# Notebook: a nanobody on the strand face of a universal stress protein

## The starting design and how it sits

The target is a universal stress protein from an Anaerolineae bacterium, possibly a single domain of it.

Target sequence: MRKMLVAVDGSEYSLAAVKAAAKLAAERGIEKVTLLNVIPTTPTPVGPMPTAAAPEDVAAWEVFDQPQAILKQAGVEPLLLLREGDPANEIVEAAKEGGFDLIVVGHRGLSPIKAFLLGSVSNRVVTHAPCSVLVVRPENATHE

The binder is a nanobody, a single antibody domain with three variable loops (CDR1 to CDR3) on a framework. Its residues are counted straight along the chain, not by an antibody numbering scheme.

Starting nanobody sequence: EVQLVESGGGLVQAGGSLRLSCVASGIINEDNEMAWYRQPPGNERDWVATILGDILSYADSVKGRFTVSRDNAKNTLYLQMNSLEPEDTATYYCWDPQNRIWGQGTLVTVSS

The two are predicted to dock like this:
């Protein structure tokens, strides 16, 4: 049985990772997939909001909206995990703590140098992961 | 309809401890995530902790001092707060991300 952890950050690269995970889970009869978002340690706090559920109070959770829809359309139940810290470290630690046997991330950084945070995150996750890592390229990866 | 009710807040001296409870009035799937947030006076609501099954996640500001747990038989989420500091003064809320439901909040005041 496979237990999958998919890192998401709202980018098209992380959405490609979610689509690949959804397909793999559906093909393997995996019922649940855990989506992880890591709030970077550089704080950008959401302001005080009325009890009537203001979106900004939960901006970190909104990153899961499209990923959840993708998983649900594939018949896969999404589980949501929010952490704070260094993204690569937190992804690796969550995989250890939850006993995940597959981490799925966006590819970023196929070239030697990339300025995007996700590129450096995927490289470090591959290097330090406690389990197999699936690095996913979007359809337009030939652009890179 | 799911409703969340927090309790256990109060006045405590710095260095003290409190245990907050959040009781759900509906069915909560034990596999689903629940979270704690807090709103310091005059400030924005900040994430504190999330529990997803056996996976526990904490904001850096509370790591090592706070522990989140749940009792599925009682439909109750807990936040154990130790080594409290005046900066922990806030109204504490539980949050159900799947249903997008807040509790009413419970006030914690930490005096120096």
């Amino acid at each position: 049985m496979r237990k999958m952890l998919v890192a998401v950050d709202g980018s098209e690269y992380s959405l490609a990772a979610v689509k690949a995970a959804a397909k793999l889970a559906a093909e393997r009869g995996i019922e649940k997939v855990t989506l992880l978002n890591v709030i970077p340690t550089t704080p950008t706090p959401v302001g005080p909001m009325p009890t009537a559920a203001a979106p900004e109070d939960v901006a970190a959770w909104e990153v899961f909206d499209q990923p959840q829809a993708i998983l649900k359309q594939a018949g896969v139940e999404p589980l949501l995990l929010l952490r704070e810290g260094d993204p690569a470290n937190e992804i690796v630690e969550a995989a250890k703590e939850g006993g995940f046997d597959l981490i799925v991330v966006g590819h970023r950084g196929l070239s030697p140098i990339k300025a995007f945070l996700l590129g450096s995150v995927s490289n470090r996750v591959v290097t330090h992961a406690p389990c197999s890592v699936l690095v996913v390229r979007p359809e337009n990866a030939t652009h890179e | 309809e799911v409703q969340l009710v927090e309790s256990g807040g109060g006045l405590v001296q710095a260095g003290g401890s409190l245990r907050l409870s959040c009781v759900a009035s509906g069915i909560i799937n034990e596999d689903n995530e629940m979270a704690w947030y807090r709103q310091p006076p005059g400030n924005e609501r900040d994430w504190v902790a999330t529990i997803l099954g056996d996976i526990l996640s904490y904001a850096d500001s509370v790591k090592g001092r706070f522990t989140v747990s749940r009792d599925n038989a009682k439909n109750t989420l807990y936040l154990q707060m130790n080594s409290l500091e005046p900066e922990d003064t806030a109204t504490y809320y539980c949050w159900d991300p799947q249903n997008r439901i807040w509790g009413q909040g419970t006030l914690v005041t930490v005096s120096s």

All structures here are modelled, and every gain or loss in binding is a prediction, not a measurement.

The nanobody lies across a target strand running from Glu77 to Gly85, flanked by two helices. In the middle, binder Leu52 and Ile55 cover target Leu79 and Leu81, and Ile55 also reaches Gly98 and Phe100. On one side, binder Trp95, Pro97 and Trp102 rest against the helix carrying target Val58 and Trp61. Charges pair at the rim: binder Asp31 with target Lys32, and binder Arg100 with target Asp65. Binder Trp47 and Asp60 border target Glu84.

## CDR2 over the strand

The first design carries S57K. In the starting nanobody, the first reference, Ser57 hydrogen-bonds to the backbone of target Leu82 and to Arg83, and lies against Arg83. The mutation is predicted to impair binding, so the reference stands. The model settles on no reliable arrangement, leaving no new contacts to read. A likely reason is repulsion: lysine brings a positive charge towards Arg83, which is also positive.

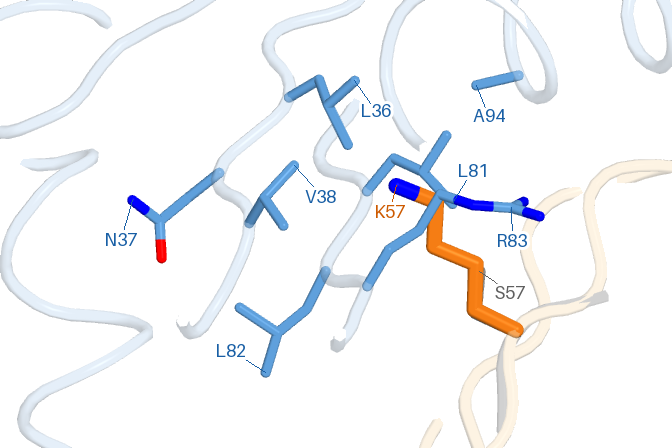
S57K laid onto the earlier design's pose, with the old side chain in gray, the new one in orange and target residues including Leu81, Leu82 and Arg83 in blue. The close-ups each come from a single predicted structure, whose polar contacts are dashed; some don't hold up in repeat predictions, and the text doesn't count them.

The next design combines L52T + I55R + Y58L. Leu52 covers target Leu79 and Leu81, Ile55 sits against Leu81, Gly98 and Phe100, and Tyr58 only grazes Glu84. This design is inferior by the score, and the reference is kept. Again the binding arrangement is too uncertain to assign contacts. Polar threonine and charged arginine probably suit this greasy patch less well than leucine and isoleucine, though the trio cannot be pulled apart.

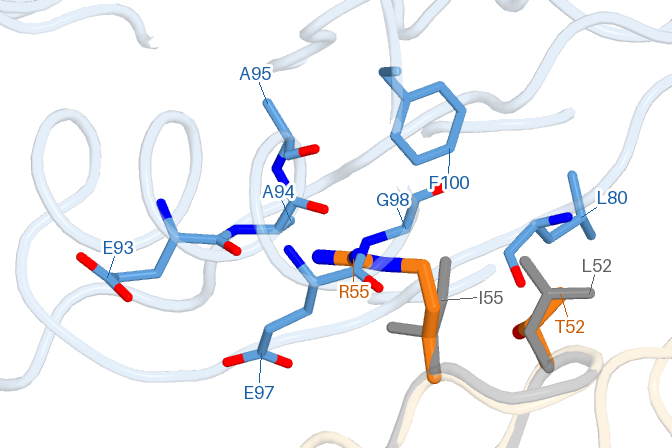
I55R and L52T laid onto the earlier design's pose, near target Leu80, Ala94, Glu97, Gly98 and Phe100.

## CDR1 beside Leu80

Now E33S, in CDR1. Glu33 hydrogen-bonds to the backbone of target Leu80 and rests against that residue. The mutation is expected to enhance affinity by a large margin, and E33S is carried forward in the new reference. Ser33 keeps both contacts, while neighbouring Asp31 gains one with target Leu79. Serine may do the same job without holding a negative charge beside a hydrophobic leucine.

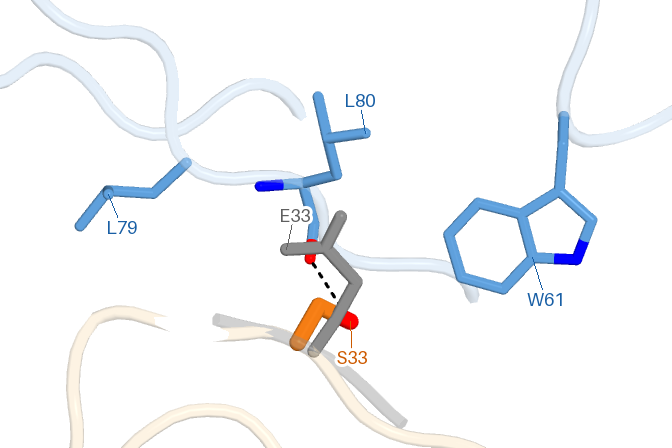
E33S beside target Trp61, Leu79 and Leu80.

## The end of CDR2 and the tip of CDR3

Y58I + A59T + P97Y alters two loops. Tyr58 and Ala59 merely brush target Glu84, while Pro97 sits against Trp61. The modelled interface deteriorates, and the reference is unchanged. Thr59 does gain a hydrogen bond to Glu84, but Ile58 finds no lasting partner and Tyr97 moves over to Leu80 and Leu82. Hydrogen bonds from Tyr37 to Trp61 and from Ser57 to Arg83 disappear. Those losses may outweigh the gain; which mutation causes them is unclear.

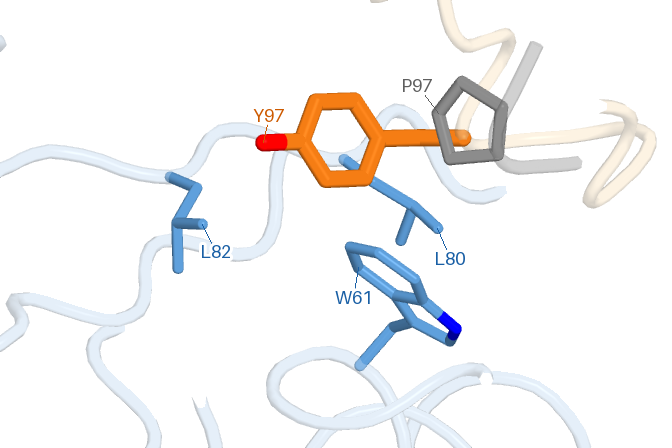
P97Y near target Trp61, Leu80 and Leu82.

A59L then tests position 59 alone, where alanine lightly touches target Glu84. It is predicted to be damaging, and alanine stays in the reference. Leu59 makes no more of Glu84 than alanine does, and the hydrogen bond from the backbone of Asp60 to Glu84 is lost. The larger side chain possibly disturbs its neighbour, and a greasy leucine has little to offer a charged glutamate.

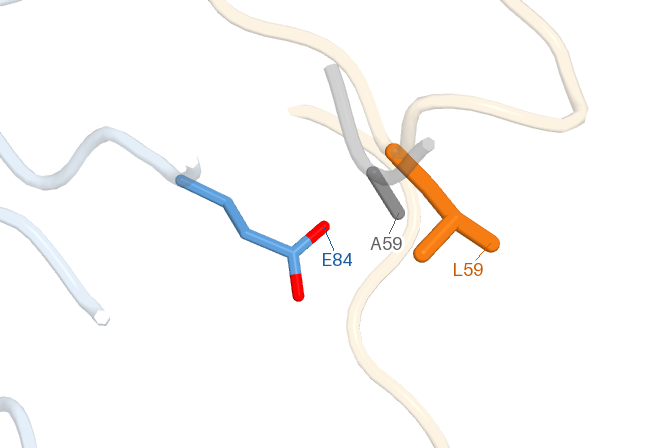
A59L beside target Glu84.

## The middle of CDR2

I55M + L56T + S57G rewrites three adjacent residues. Ile55 covers target Leu81, Gly98 and Phe100; Leu56 skims Arg83 and Glu97; Ser57 hydrogen-bonds to the backbone of Leu82 and to Arg83. The design is superior by the score, and all three mutations join the reference. Met55 holds the same three residues, and the backbone of Thr56 hydrogen-bonds to Arg83. Gly57 gives up the serine's hydrogen bonds, yet Trp47 now reaches Ile39, Asp60 lies against Glu84, and Lys63 hydrogen-bonds to the backbone of Glu84. These framework contacts may repay the loss, but credit belongs to the trio as a whole.

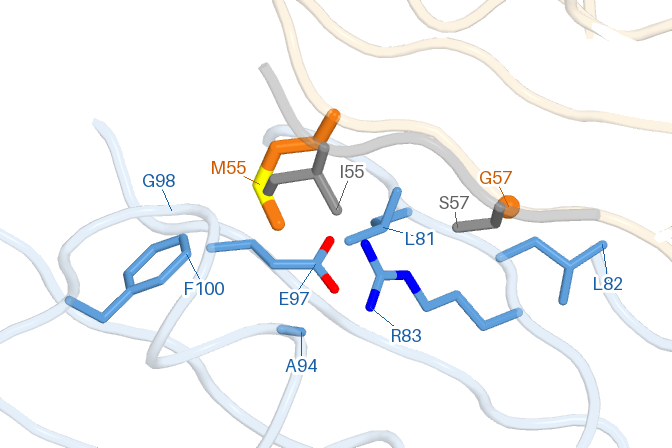
I55M and S57G near target Leu81, Leu82, Arg83, Glu97 and Phe100.

L52V follows, at the residue covering target Leu79 and Leu81. This mutation is predicted to improve binding, and it too is carried forward. Val52 touches Leu79, Leu80 and Leu81, and Met55 picks up Glu97. Valine is smaller but still hydrophobic, which plausibly lets it nestle along this leucine-rich strand.

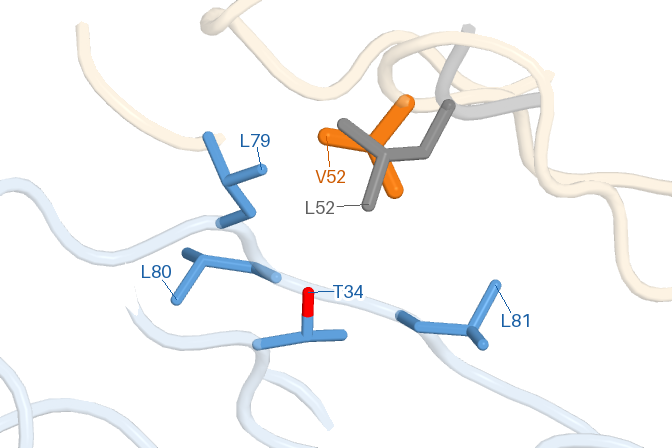
L52V along target Leu79, Leu80 and Leu81.

## Three loops at once

S33W + T56L + P97N touches every CDR. Ser33 sits against target Trp61 and Leu80 and hydrogen-bonds to the Leu80 backbone, Thr56 offers its backbone hydrogen bond to Arg83, and Pro97 leans on Trp61. Affinity is expected to fall sharply, and the reference holds. No trustworthy arrangement emerges, so the new contacts are unknown. Tryptophan is far bulkier than serine and may not fit beside Leu80, but this design does not isolate it.

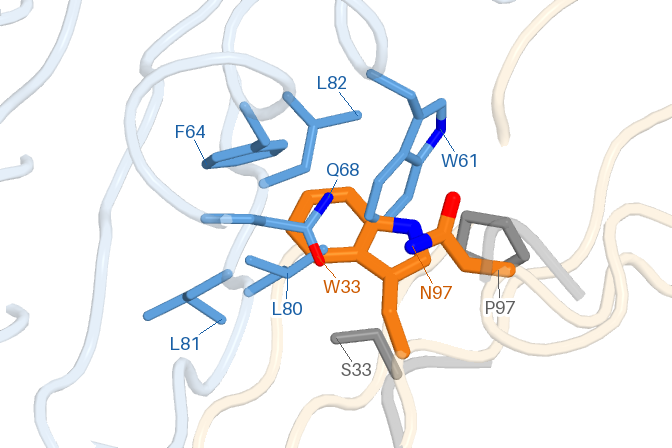
S33W and P97N laid onto the earlier design's pose, near target Trp61, Leu80 and Leu82.

## CDR3 along the helix

N29S + P97N + R100K comes next. Asn29 has no lasting contact, Pro97 rests against target Trp61, and Arg100 forms a salt bridge with Asp65. Predicted binding is essentially level, and the reference is retained. Asn97 still meets Trp61, but Lys100 loses the salt bridge and Met55 loses Glu97. The contacts do not explain why these losses cost so little.

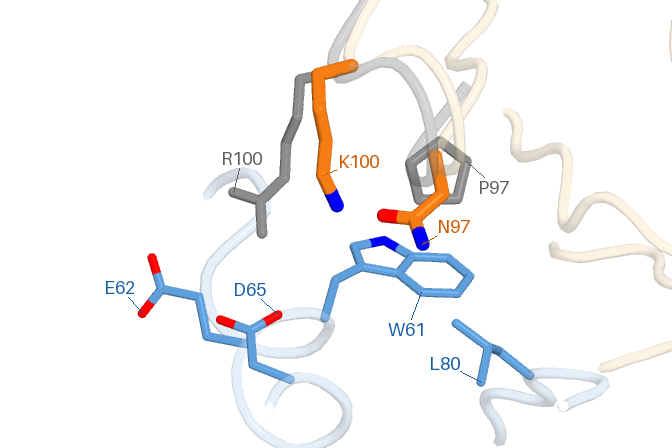
P97N and R100K near target Trp61, Glu62 and Asp65.

P97N alone replaces the proline that sits against target Trp61. It is predicted to be tolerated, with no real change, and proline remains in the reference. Asn97 keeps the contact with Trp61, which probably accounts for the even result.

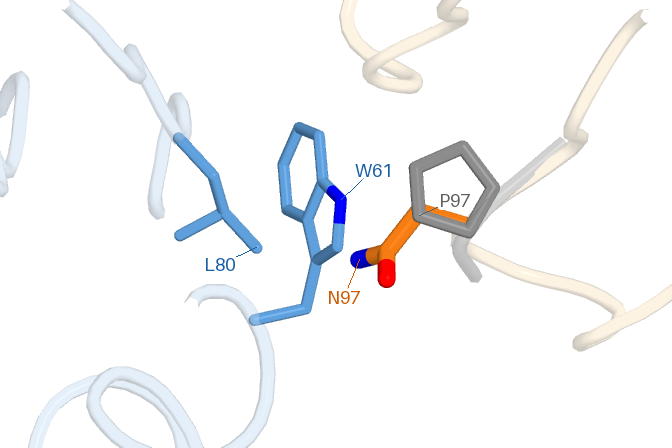
P97N beside target Trp61 and Leu80.

## The turn at position 57

G57P puts a ring where glycine just skims target Leu81, Leu82 and Arg83. The mutation is predicted to be severely damaging, and glycine stays. Pro57 lies against Leu81 and Arg100 gains Glu62, but Ser33 and Thr50 both leave Trp61, and Trp47 leaves Ile39. The added bulk may unsettle how the nanobody sits.

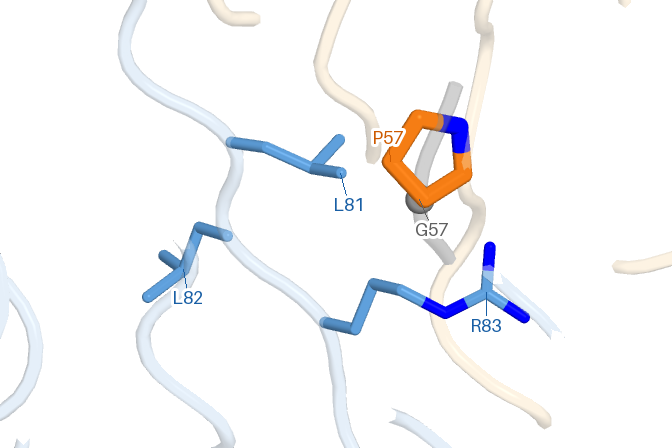
G57P near target Leu81, Leu82 and Arg83.

## CDR1 and the rim of CDR3

E30D + D31N + P97V works mainly at the CDR1 edge. Glu30 brushes target Lys32; Asp31 forms a salt bridge with Lys32 and touches Glu77 and Leu79; Pro97 meets Trp61. The score barely moves, and the reference is not replaced. Asn31 swaps the salt bridge for a hydrogen bond to Lys32, Asp30 grazes Leu79, Val97 keeps Trp61, and Ser33 no longer rests against Leu80. Losing the attraction to Lys32 may be offset by removing a negative charge from beside Glu77.

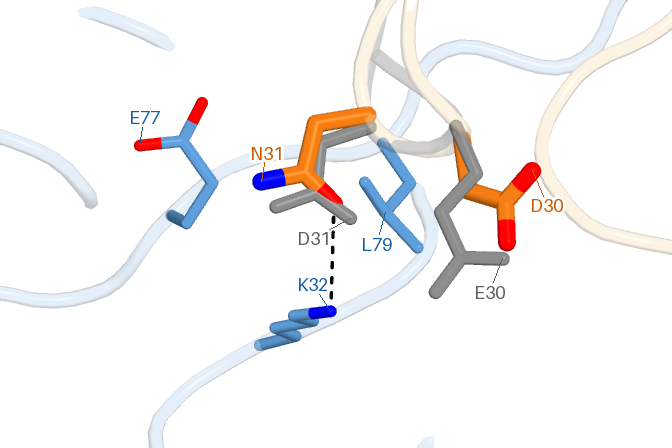
D31N and E30D near target Lys32, Glu77 and Leu79.

Q98N shortens a side chain that lightly touches target Lys72. The mutation is tolerated, with predicted binding about the same, and glutamine is kept. Asn98 makes only passing contact with Gln68 and Leu80, so one weak touch seems to replace another.

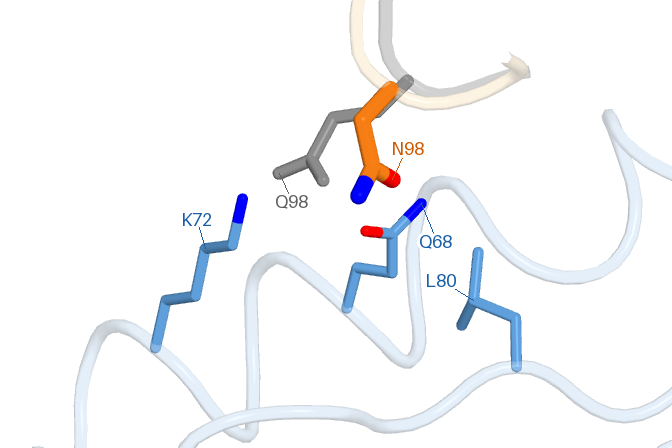
Q98N near target Gln68, Lys72 and Leu80.

## CDR2 revisited

G57Q gives position 57 a long polar side chain in place of glycine's light touch on target Leu81, Leu82 and Arg83. Binding is predicted to be greatly impaired, and the reference stays put. Gln57 hydrogen-bonds to the Leu82 backbone and lies against Arg83, while Pro97 gains Leu80 and Gln98 a hydrogen bond to the Pro78 backbone. In exchange, Asp31 loses its close contact with Lys32, Ser33 leaves Trp61, and Tyr37 loses its hydrogen bond to the Asp57 backbone. As with proline, size may be the trouble, since the local contacts actually increase.

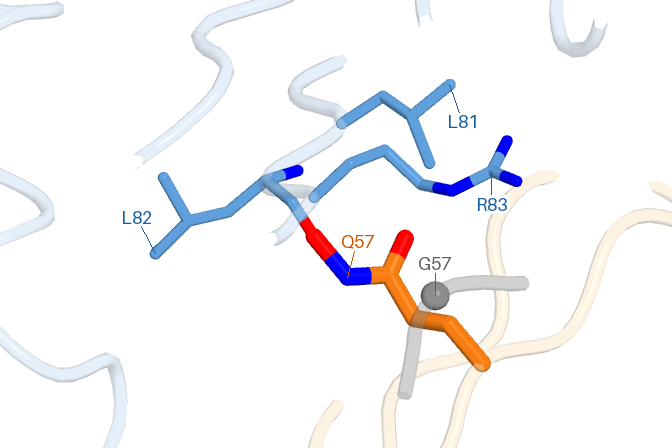
G57Q near target Leu81, Leu82 and Arg83.

M55I + T56F + Q98N starts from Met55, which spans target Leu81, Ala94, Glu97, Gly98 and Phe100, Thr56 with its backbone hydrogen bond to Arg83, and Gln98 grazing Lys72. The design is inferior by the score and is not carried forward. Ile55 loses Ala94 and Glu97, Phe56 keeps the backbone hydrogen bond, and Asn98 brushes Gln68 and Leu80. Methionine's longer reach may matter here, but phenylalanine's part is not separated; Q98N alone was neutral.

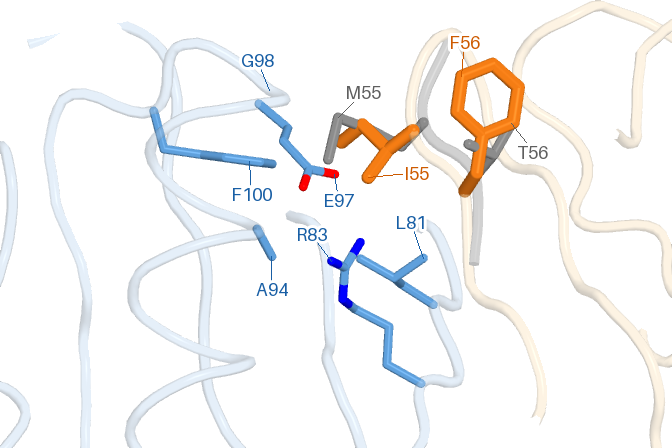
M55I and T56F near target Leu81, Arg83, Ala94, Glu97 and Phe100.

## The finished complex

The best design is therefore the reference carrying E33S + L52V + I55M + L56T + S57G. It is predicted to bind far better than the starting nanobody.

Final nanobody sequence: EVQLVESGGGLVQAGGSLRLSCVASGIINEDNSMAWYRQPPGNERDWVATIVGDMTGYADSVKGRFTVSRDNAKNTLYLQMNSLEPEDTATYYCWDPQNRIWGQGTLVTVSS

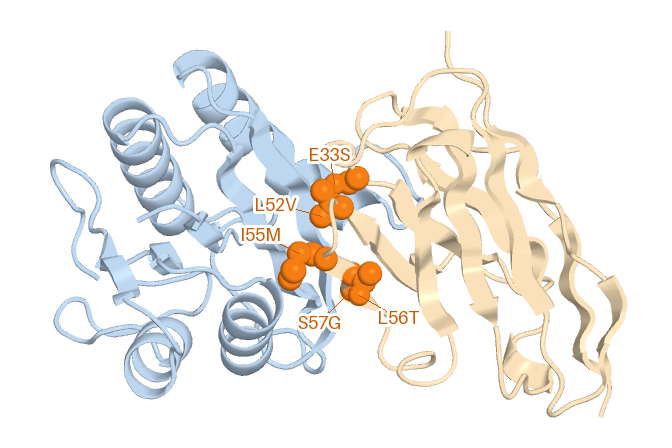
The whole final complex, target in pale blue and binder in pale orange, with the side chains that differ from the start as orange spheres.

## What this target wants from a binder

The predictions favor a hydrophobic CDR2 centre over the leucine strand: valine at 52, and a long, flexible methionine at 55 reaching towards Phe100 and Glu97. Threonine at 52 and arginine at 55 look unpromising, though they were only tried together.

At 33, a small polar serine that bonds to the Leu80 backbone is strongly favored over glutamate; tryptophan is suspect but untested alone. At 57, glycine is the safest choice. Proline and glutamine are each predicted to be very harmful there, and lysine did badly in the original serine setting. At 59, small alanine is preferred to leucine.

CDR3 is more forgiving. Position 97 needs only to keep touching Trp61, as proline and asparagine do equally well, and 98 accepts glutamine or asparagine. At the rim, Asp31 and Arg100 pair with Lys32 and Asp65, yet variants lacking these salt bridges score about level, so the pairs look helpful rather than essential. Trp95 and Trp102, against Val58 and its surroundings, were never varied; keeping them is prudent, but their worth is untested.